Client: The target is the EcoEI R protein C-terminal domain-containing protein from Eubacteriales.

Target sequence: MLYKYSDLAQQVLQTLLERYMNDGIRDIADTKILEQKEFQHFGSPMKIAKLFGSRAAYLQAVKELQDELYSA

Starting minibinder: SKEHVENLRQFLKRKAEIYEKQYGPGGDVRYYKRMIKKLNEGLKRLDKRIKEVEKSDLSEKEKKKIIRRIRHKAAILRILRKIVKELLKEE

Predicted complex (target, then binder):
């Protein structure tokens, strides 16, 4: 699952997981999370989405991460 | 499921390997300990949120729905903590 993404895209997903662990009930699929300090070095939310190829591909990758969490 | 647990284990292990390359021997141990601290803090925040919901003006039906969602996330965090603790013991 994770290994099919570029190193930088993997780091975005890992940062989302770390926020999930620490951020209580916040929804990691809410793209406003990408405006937070931990994501600034990746660039804008649009630039982050381009790491996955598109906004839709980014949202699908986040959904896959959420599905792993909820299915564990 | 064990398949999903194994996927999450590999996800966390790869991040720990990055830390070990950056900090040298023991970097992965530092990463796992940091994640346990974050998970413990997250679990405390979820417990605090449950108490806030119990004190709120919401109906009992709405309280039960919200608390069930919070408890489900807490269960996921406990699974992640168990995974990280197991990875830490392997080091």
């Amino acid at each position: 699952m994770l290994y099919k993404y570029s190193d930088l895209a993997q780091q975005v997903l890992q940062t989302l997981l770390e926020r999930y662990m620490n951020d209580g009930i916040r929804d990691i699929a809410d793209t406003k999370i990408l405006e937070q300090k931990e994501f600034q070095h990746f660039g804008s939310p649009m630039k982050i989405a381009k790491l996955f190829g598109s906004r839709a591909a980014y949202l699908q990758a986040v959904k896959e991460l959420q599905d792993e969490l909820y299915s564990a | 499921s064990k398949e999903h647990v194994e996927n999450l284990r590999q996800f966390l292990k790869r991040k720990a390997e990055i830390y070990e390359k950056q900090y040298g021997p023991g970097g992965d141990v530092r990463y796992y300990k940091r994640m346990i601290k974050k998970l413990n803090e997250g679990l405390k925040r979820l417990d605090k949120r449950i108490k806030e919901v119990e004190k709120s003006d919401l109906s009992e039906k709405e309280k039960k729905k919200i608390i069930r969602r919070i408890r489900h996330k807490a269960a996921i965090l406990r699974i992640l903590r168990k995974i990280v603790k197991e990875l830490l013991k392997e080091e």

All structures here are modeled, so every effect on binding is a prediction rather than a measurement.

True or false: relative to the starting design, our baseline, F11H+I79V would favor binding.

Consultant: False; it is predicted to disfavor binding strongly. The binder's Phe11, on helix 1, packs against target Leu2, Leu13, Gln14 and Leu17, while its Ile79, on helix 3, meets target Ala72. The variant has no reliable pose. Polar histidine probably suits that leucine-rich patch poorly.

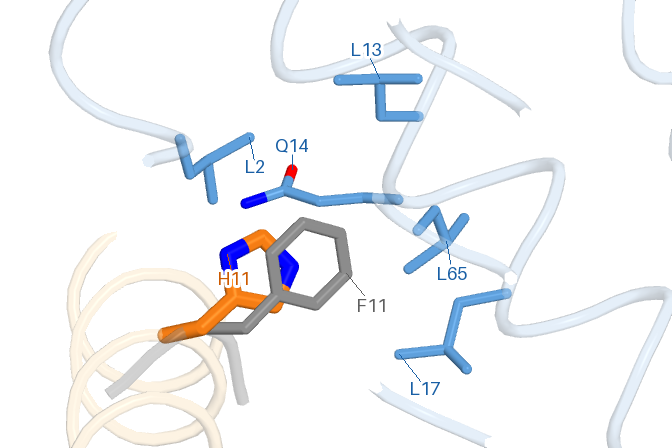
F11H on the baseline pose near target Leu2, Leu13, Gln14 and Leu17, with the old side chain gray, the new one orange and target residues blue. Throughout, dashed lines are the polar contacts of just the one model drawn; some don't hold up in repeat predictions, and the text doesn't count them.

Client: Would F11T+I79V be a gain or a loss?

Consultant: A large predicted loss, again without a dependable pose. Threonine is probably too short to replace the ring against the target's leucines, though both trials share I79V, which could also contribute.

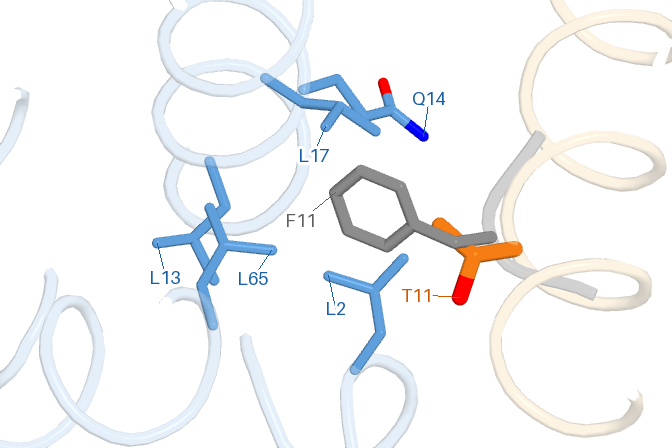
F11T on the baseline pose near target Leu2, Leu13 and Leu17.

Client: Would the L8Q+F11K variant bind less well than the baseline?

Consultant: Yes, far less well in the model. The binder's Leu8 rests on target Glu68 and Leu69, a helical turn from Phe11. Making both polar likely spoils helix 1's hydrophobic face, and no convincing complex emerges.

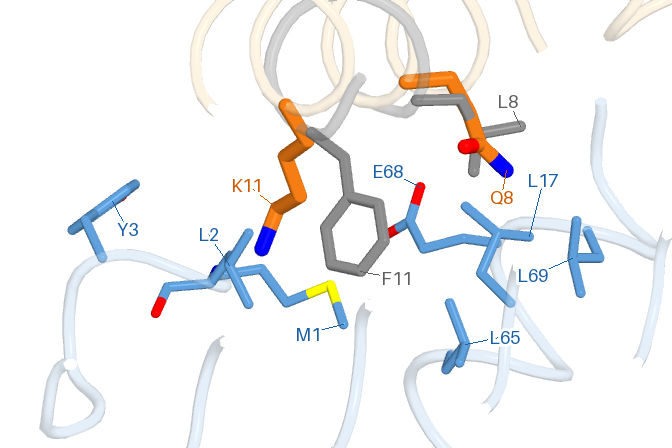
L8Q and F11K on the baseline pose near target Leu2, Leu17, Glu68 and Leu69.

Client: True or false: R49L+K73Y would favor binding.

Consultant: False; the prediction is much worse, with the docking unresolved. The binder's Arg49 only grazes target Ile25, but its Lys73, on helix 3, packs against target Tyr20 and Gly24 and hydrogen-bonds to their backbone. A rigid ring may be unable to copy that flexible reach.

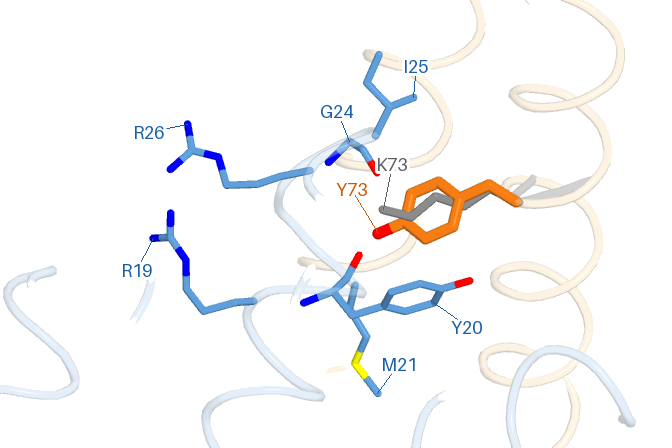
K73Y on the baseline pose near target Tyr20 and Gly24.

Client: Is L8A+L12I a gain or a loss?

Consultant: A heavy computed loss, with no trustworthy pose. Alanine offers less surface to target Glu68 and Leu69, and isoleucine reshapes the helix 1 side chain lying on target Leu17. Either could loosen the packing.

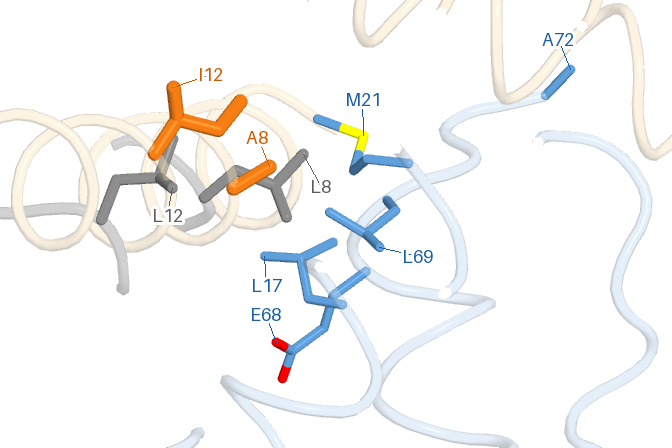
L8A and L12I near target Leu17, Glu68 and Leu69.

Client: Would L8R+R14M bind less well?

Consultant: Yes, much less well by prediction, and its placement is uncertain. The binder's Arg14 packs on target Tyr3, which methionine might also manage. Arginine at position 8 could in principle pair with target Glu68, but it brings charge beside hydrophobic Leu69.

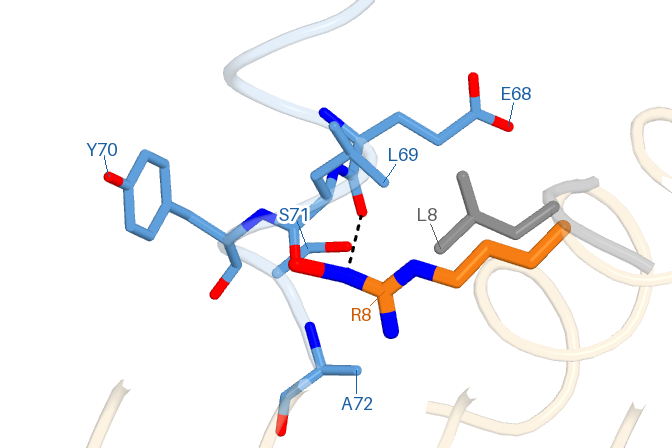
L8R near target Glu68 and Leu69.

Client: True or false: V5I+N7K would favor binding.

Consultant: False; modeled binding falls sharply, leaving no clear pose. Early in helix 1, Val5 touches target Ala72 and Asn7 hydrogen-bonds to target Glu68. Lysine's charge looks suitable, but its length may not be, or isoleucine may crowd Ala72.

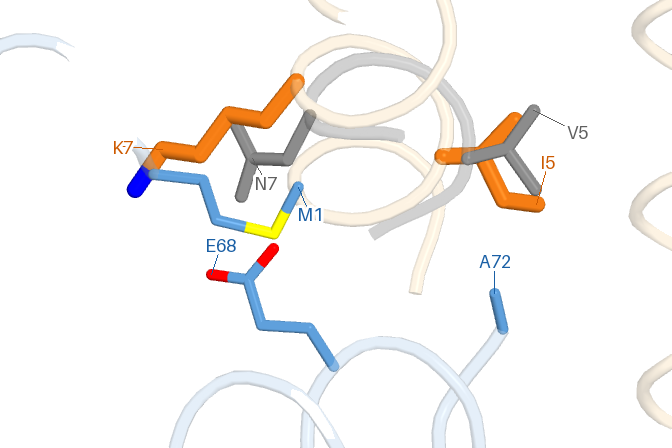
V5I and N7K near target Glu68 and Ala72.

Client: Gain or loss for L8M+L80A?

Consultant: A large predicted loss, without a settled complex. The binder's Leu80, on helix 3, packs against target Met21 and Leu69, sharing the latter with Leu8. Methionine stays hydrophobic, but alanine may leave a hollow.

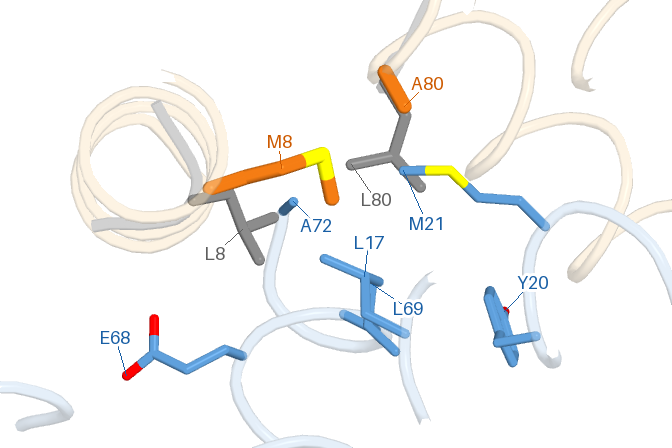
L8M and L80A on the baseline pose near target Met21, Glu68 and Leu69.

Client: Would R14D+K73F bind less well?

Consultant: Yes, far less well in the prediction, which finds no firm pose. Phenylalanine cannot make Lys73's hydrogen bonds to the target backbone. Aspartate also reverses the charge beside target Tyr3, so the cause is not isolated.

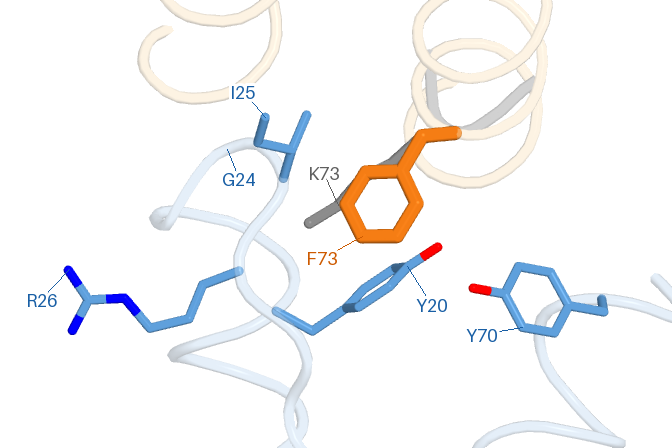
K73F on the baseline pose near target Tyr20 and Gly24.

Client: True or false: S1T+Y31F would favor binding.

Consultant: False; it is predicted to hurt badly, leaving the pose in doubt. The binder's Ser1 bonds to target Ser71 and Ala72 through backbone atoms, and its Tyr31, on helix 2, just brushes target Glu18. These contacts do not explain so large an effect.

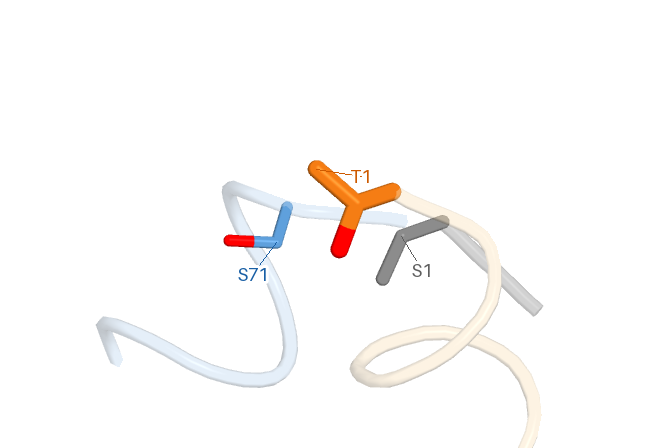
S1T near target Ser71.

Client: Would Q22N+L58I be a gain or a loss?

Consultant: A predicted gain, and this becomes the baseline. Neither position 22, on the binder's helix 1, nor position 58, in a loop, touches the target consistently before or after. Contacts give no explanation; an effect on the binder's own fold is possible.

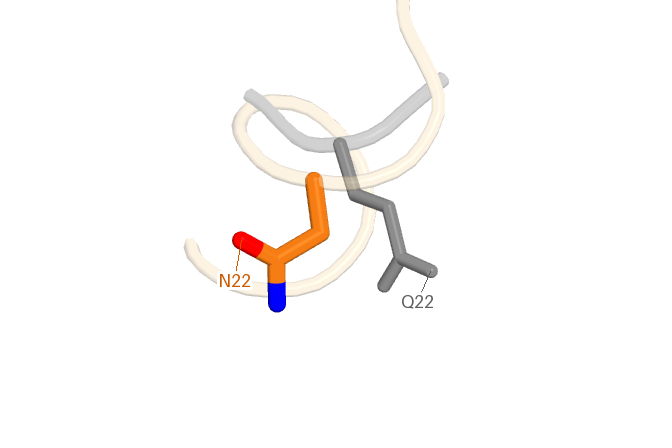
Q22N, with no target residue close enough to draw.

Client: Would S1M+R49K bind less well than this new baseline?

Consultant: Yes, much less well as modeled, with no credible docking. The binder's Arg49 has no lasting target contact here, and methionine could in principle keep Ser1's backbone bonds, so the reason is unclear.

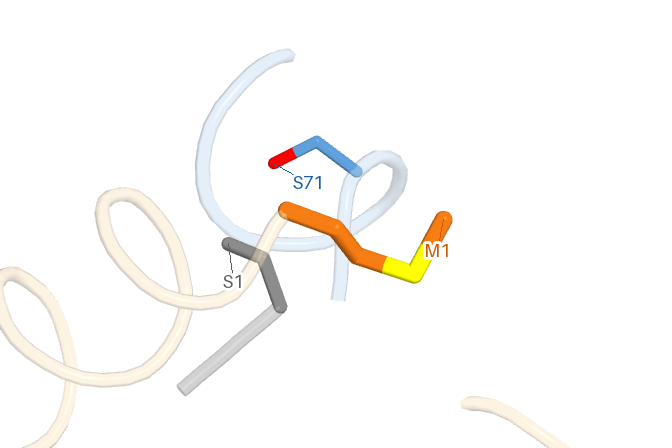
S1M near target Ser71.

Client: True or false: F11S+R45H would favor binding.

Consultant: False; a steep drop is predicted, with no reliable pose. Serine gives up the ring that covers the target's leucines. Histidine, meanwhile, may be too short to keep the hydrogen bond from Arg45, on helix 2, to the backbone of target Asn22.

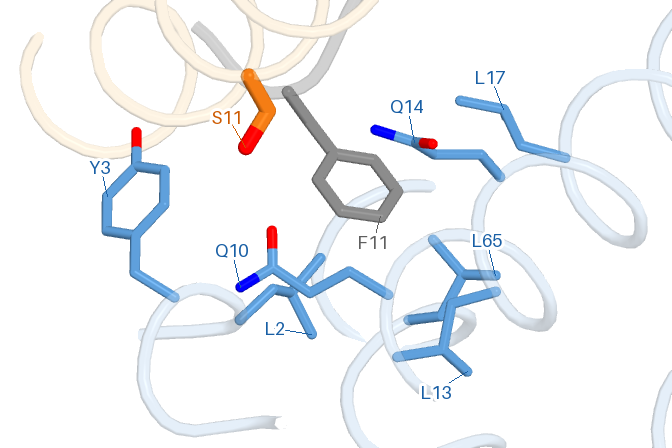
F11S on the baseline pose near target Leu2, Leu13, Gln14 and Leu17.

Client: Is R14G+G42A a gain or a loss?

Consultant: A predicted loss, though a less drastic one. Glycine drops the bond Arg14 makes to target Gln10 in this baseline, and may weaken helix 1. Ala42, on helix 2, only skims target Met21.

The binder's Ile18 and Lys21 pick up target Asp7, and its Tyr31 bonds to target Gln14. That apparently fails to offset lost packing by its Phe11, Leu12 and Met35 on target Gln14, Leu17 and Glu18, respectively.

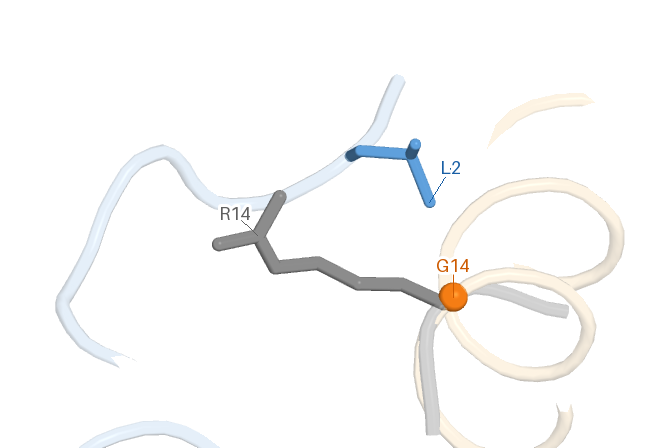
R14G near target Leu2, with the old binder laid onto the new pose.

Client: Would L12F+L80I bind less well?

Consultant: Yes, far less well by prediction, with no stable placement. In the baseline, the binder's Leu12 packs on target Leu17 and Met21, and its Leu80 on target Tyr20 and Leu69. Both replacements stay hydrophobic, so shape is the likelier problem.

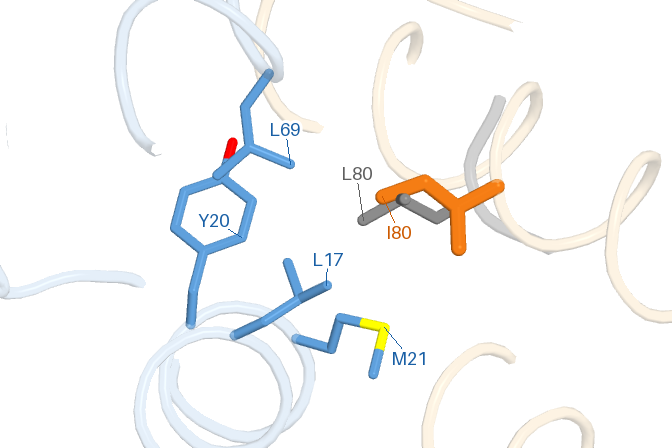
L80I near target Leu17, Tyr20, Met21 and Leu69.

Client: True or false: Y31G+R45Y would favor binding.

Consultant: False; computed binding is much poorer and the pose indeterminate. The binder's Tyr31 now packs on and hydrogen-bonds to target Glu18, which glycine cannot do. Replacing Arg45 also puts the bond to target Asn22 at risk.

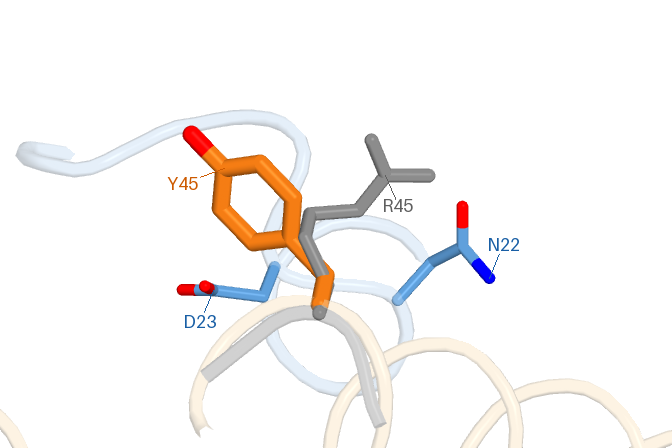
R45Y on the baseline pose near target Asn22 and Asp23.

Client: Gain or loss for L12F+K15L?

Consultant: A predicted gain, so both mutations join the baseline. The binder's Lys15 touches target Gln14 and forms a salt bridge with Glu18; Leu15 instead packs along target Gln10, Gln11 and Gln14. Even polar side chains offer carbon surface to a leucine. Phe12 keeps target Leu17 but not Met21.

The binder's Arg14 gains bonds to the backbone of target Tyr3 and Tyr5, and its Ile18 meets target Asp7, while Val5, Leu8 and Phe11 each shed a contact. Since L12F appears in both trials, the earlier drop suggests that L80I is harmful, or that Phe12 needs Leu15.

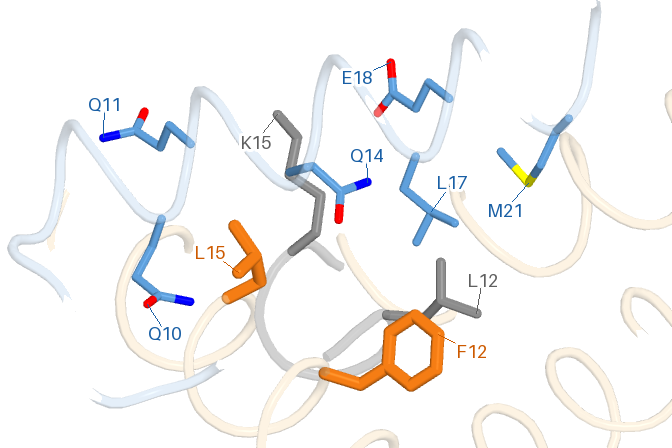
L12F and K15L near target Gln10, Gln11, Gln14 and Leu17.

Client: Would R14Y+I18T+R45Y+L80F bind less well?

Consultant: Yes, dramatically so in the model, with no convincing pose. The binder's Arg14 has those backbone bonds and a salt bridge to target Asp7. Its Ile18 packs on target Asp7, Gln10 and Gln11, its Arg45 bonds to Asn22, and its Leu80 touches Leu69. With all of these disturbed, no single mutation can be blamed.

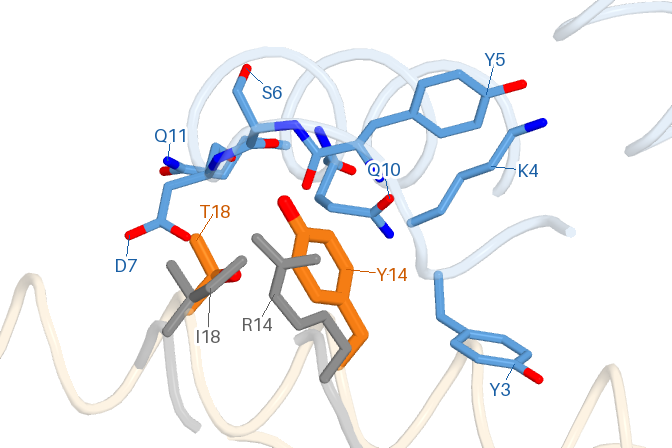
R14Y and I18T on the baseline pose near target Tyr3, Asp7, Gln10 and Gln11.

Client: True or false: R14S+G42A+K65E+V84S would favor binding.

Consultant: True, by prediction, and all four are kept. Ser14 trades arginine's network for a hydrogen bond to target Gln10, and Ala42 packs on target Met21, which glycine hardly reaches. The binder's Phe11 gains target Tyr3 and Gln10, perhaps using the freed space, and its Val5 regains Ala72. Positions 65 and 84, on helix 3, stay clear of the target. G42A also appears in a losing trial, so it cannot simply take the credit.

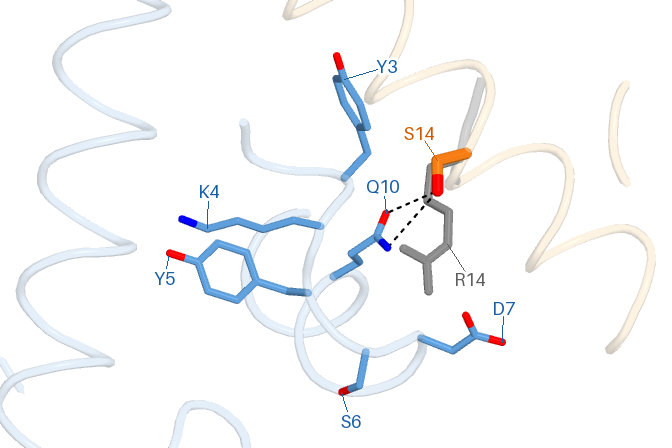
R14S near target Tyr3, Asp7 and Gln10.

Client: Which design is best overall?

Consultant: This one, carrying L12F+R14S+K15L+Q22N+G42A+L58I+K65E+V84S. It is predicted to bind far better than the start, with a confidently modeled interface.

Final sequence: SKEHVENLRQFFKSLAEIYEKNYGPGGDVRYYKRMIKKLNEALKRLDKRIKEVEKSDISEKEKKEIIRRIRHKAAILRILRKISKELLKEE

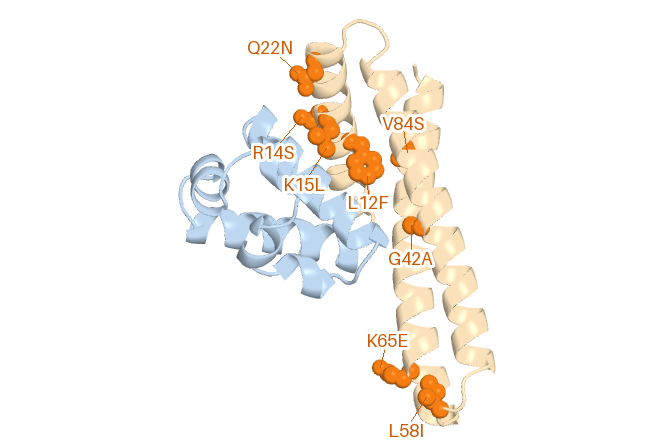
The final complex, with the target pale blue, the binder pale orange and side chains that differ from the start as orange spheres.

Client: What does this target want from a binder?

Consultant: The predictions favor a well-fitted hydrophobic face. On helix 1, that means Phe11 against target Leu2, Tyr3 and Leu13, Phe12 on Leu17, Leu8 beside Glu68, and Leu15 and Ile18 along Gln10 and Gln11. The binder's Met35, Leu39 and small Ala42 surround target Met21, while its Ile76, Leu77 and Leu80 cover target Tyr20, Leu69 and Tyr70.

Around that face, they favor polar side chains of suitable reach, binder to target: Asn7 to Glu68, Ser14 to Gln10, Lys21 to Asp7, Tyr31 to Gln14, Arg34 to Glu18, Arg45 to Asn22, and Lys73 to the backbone of Tyr20 and Asp23.

They argue against small or polar residues at binder position 11, rings at 45 or 73, and replacing Leu8 or Leu80. Every trial combines mutations, so these preferences remain inferences.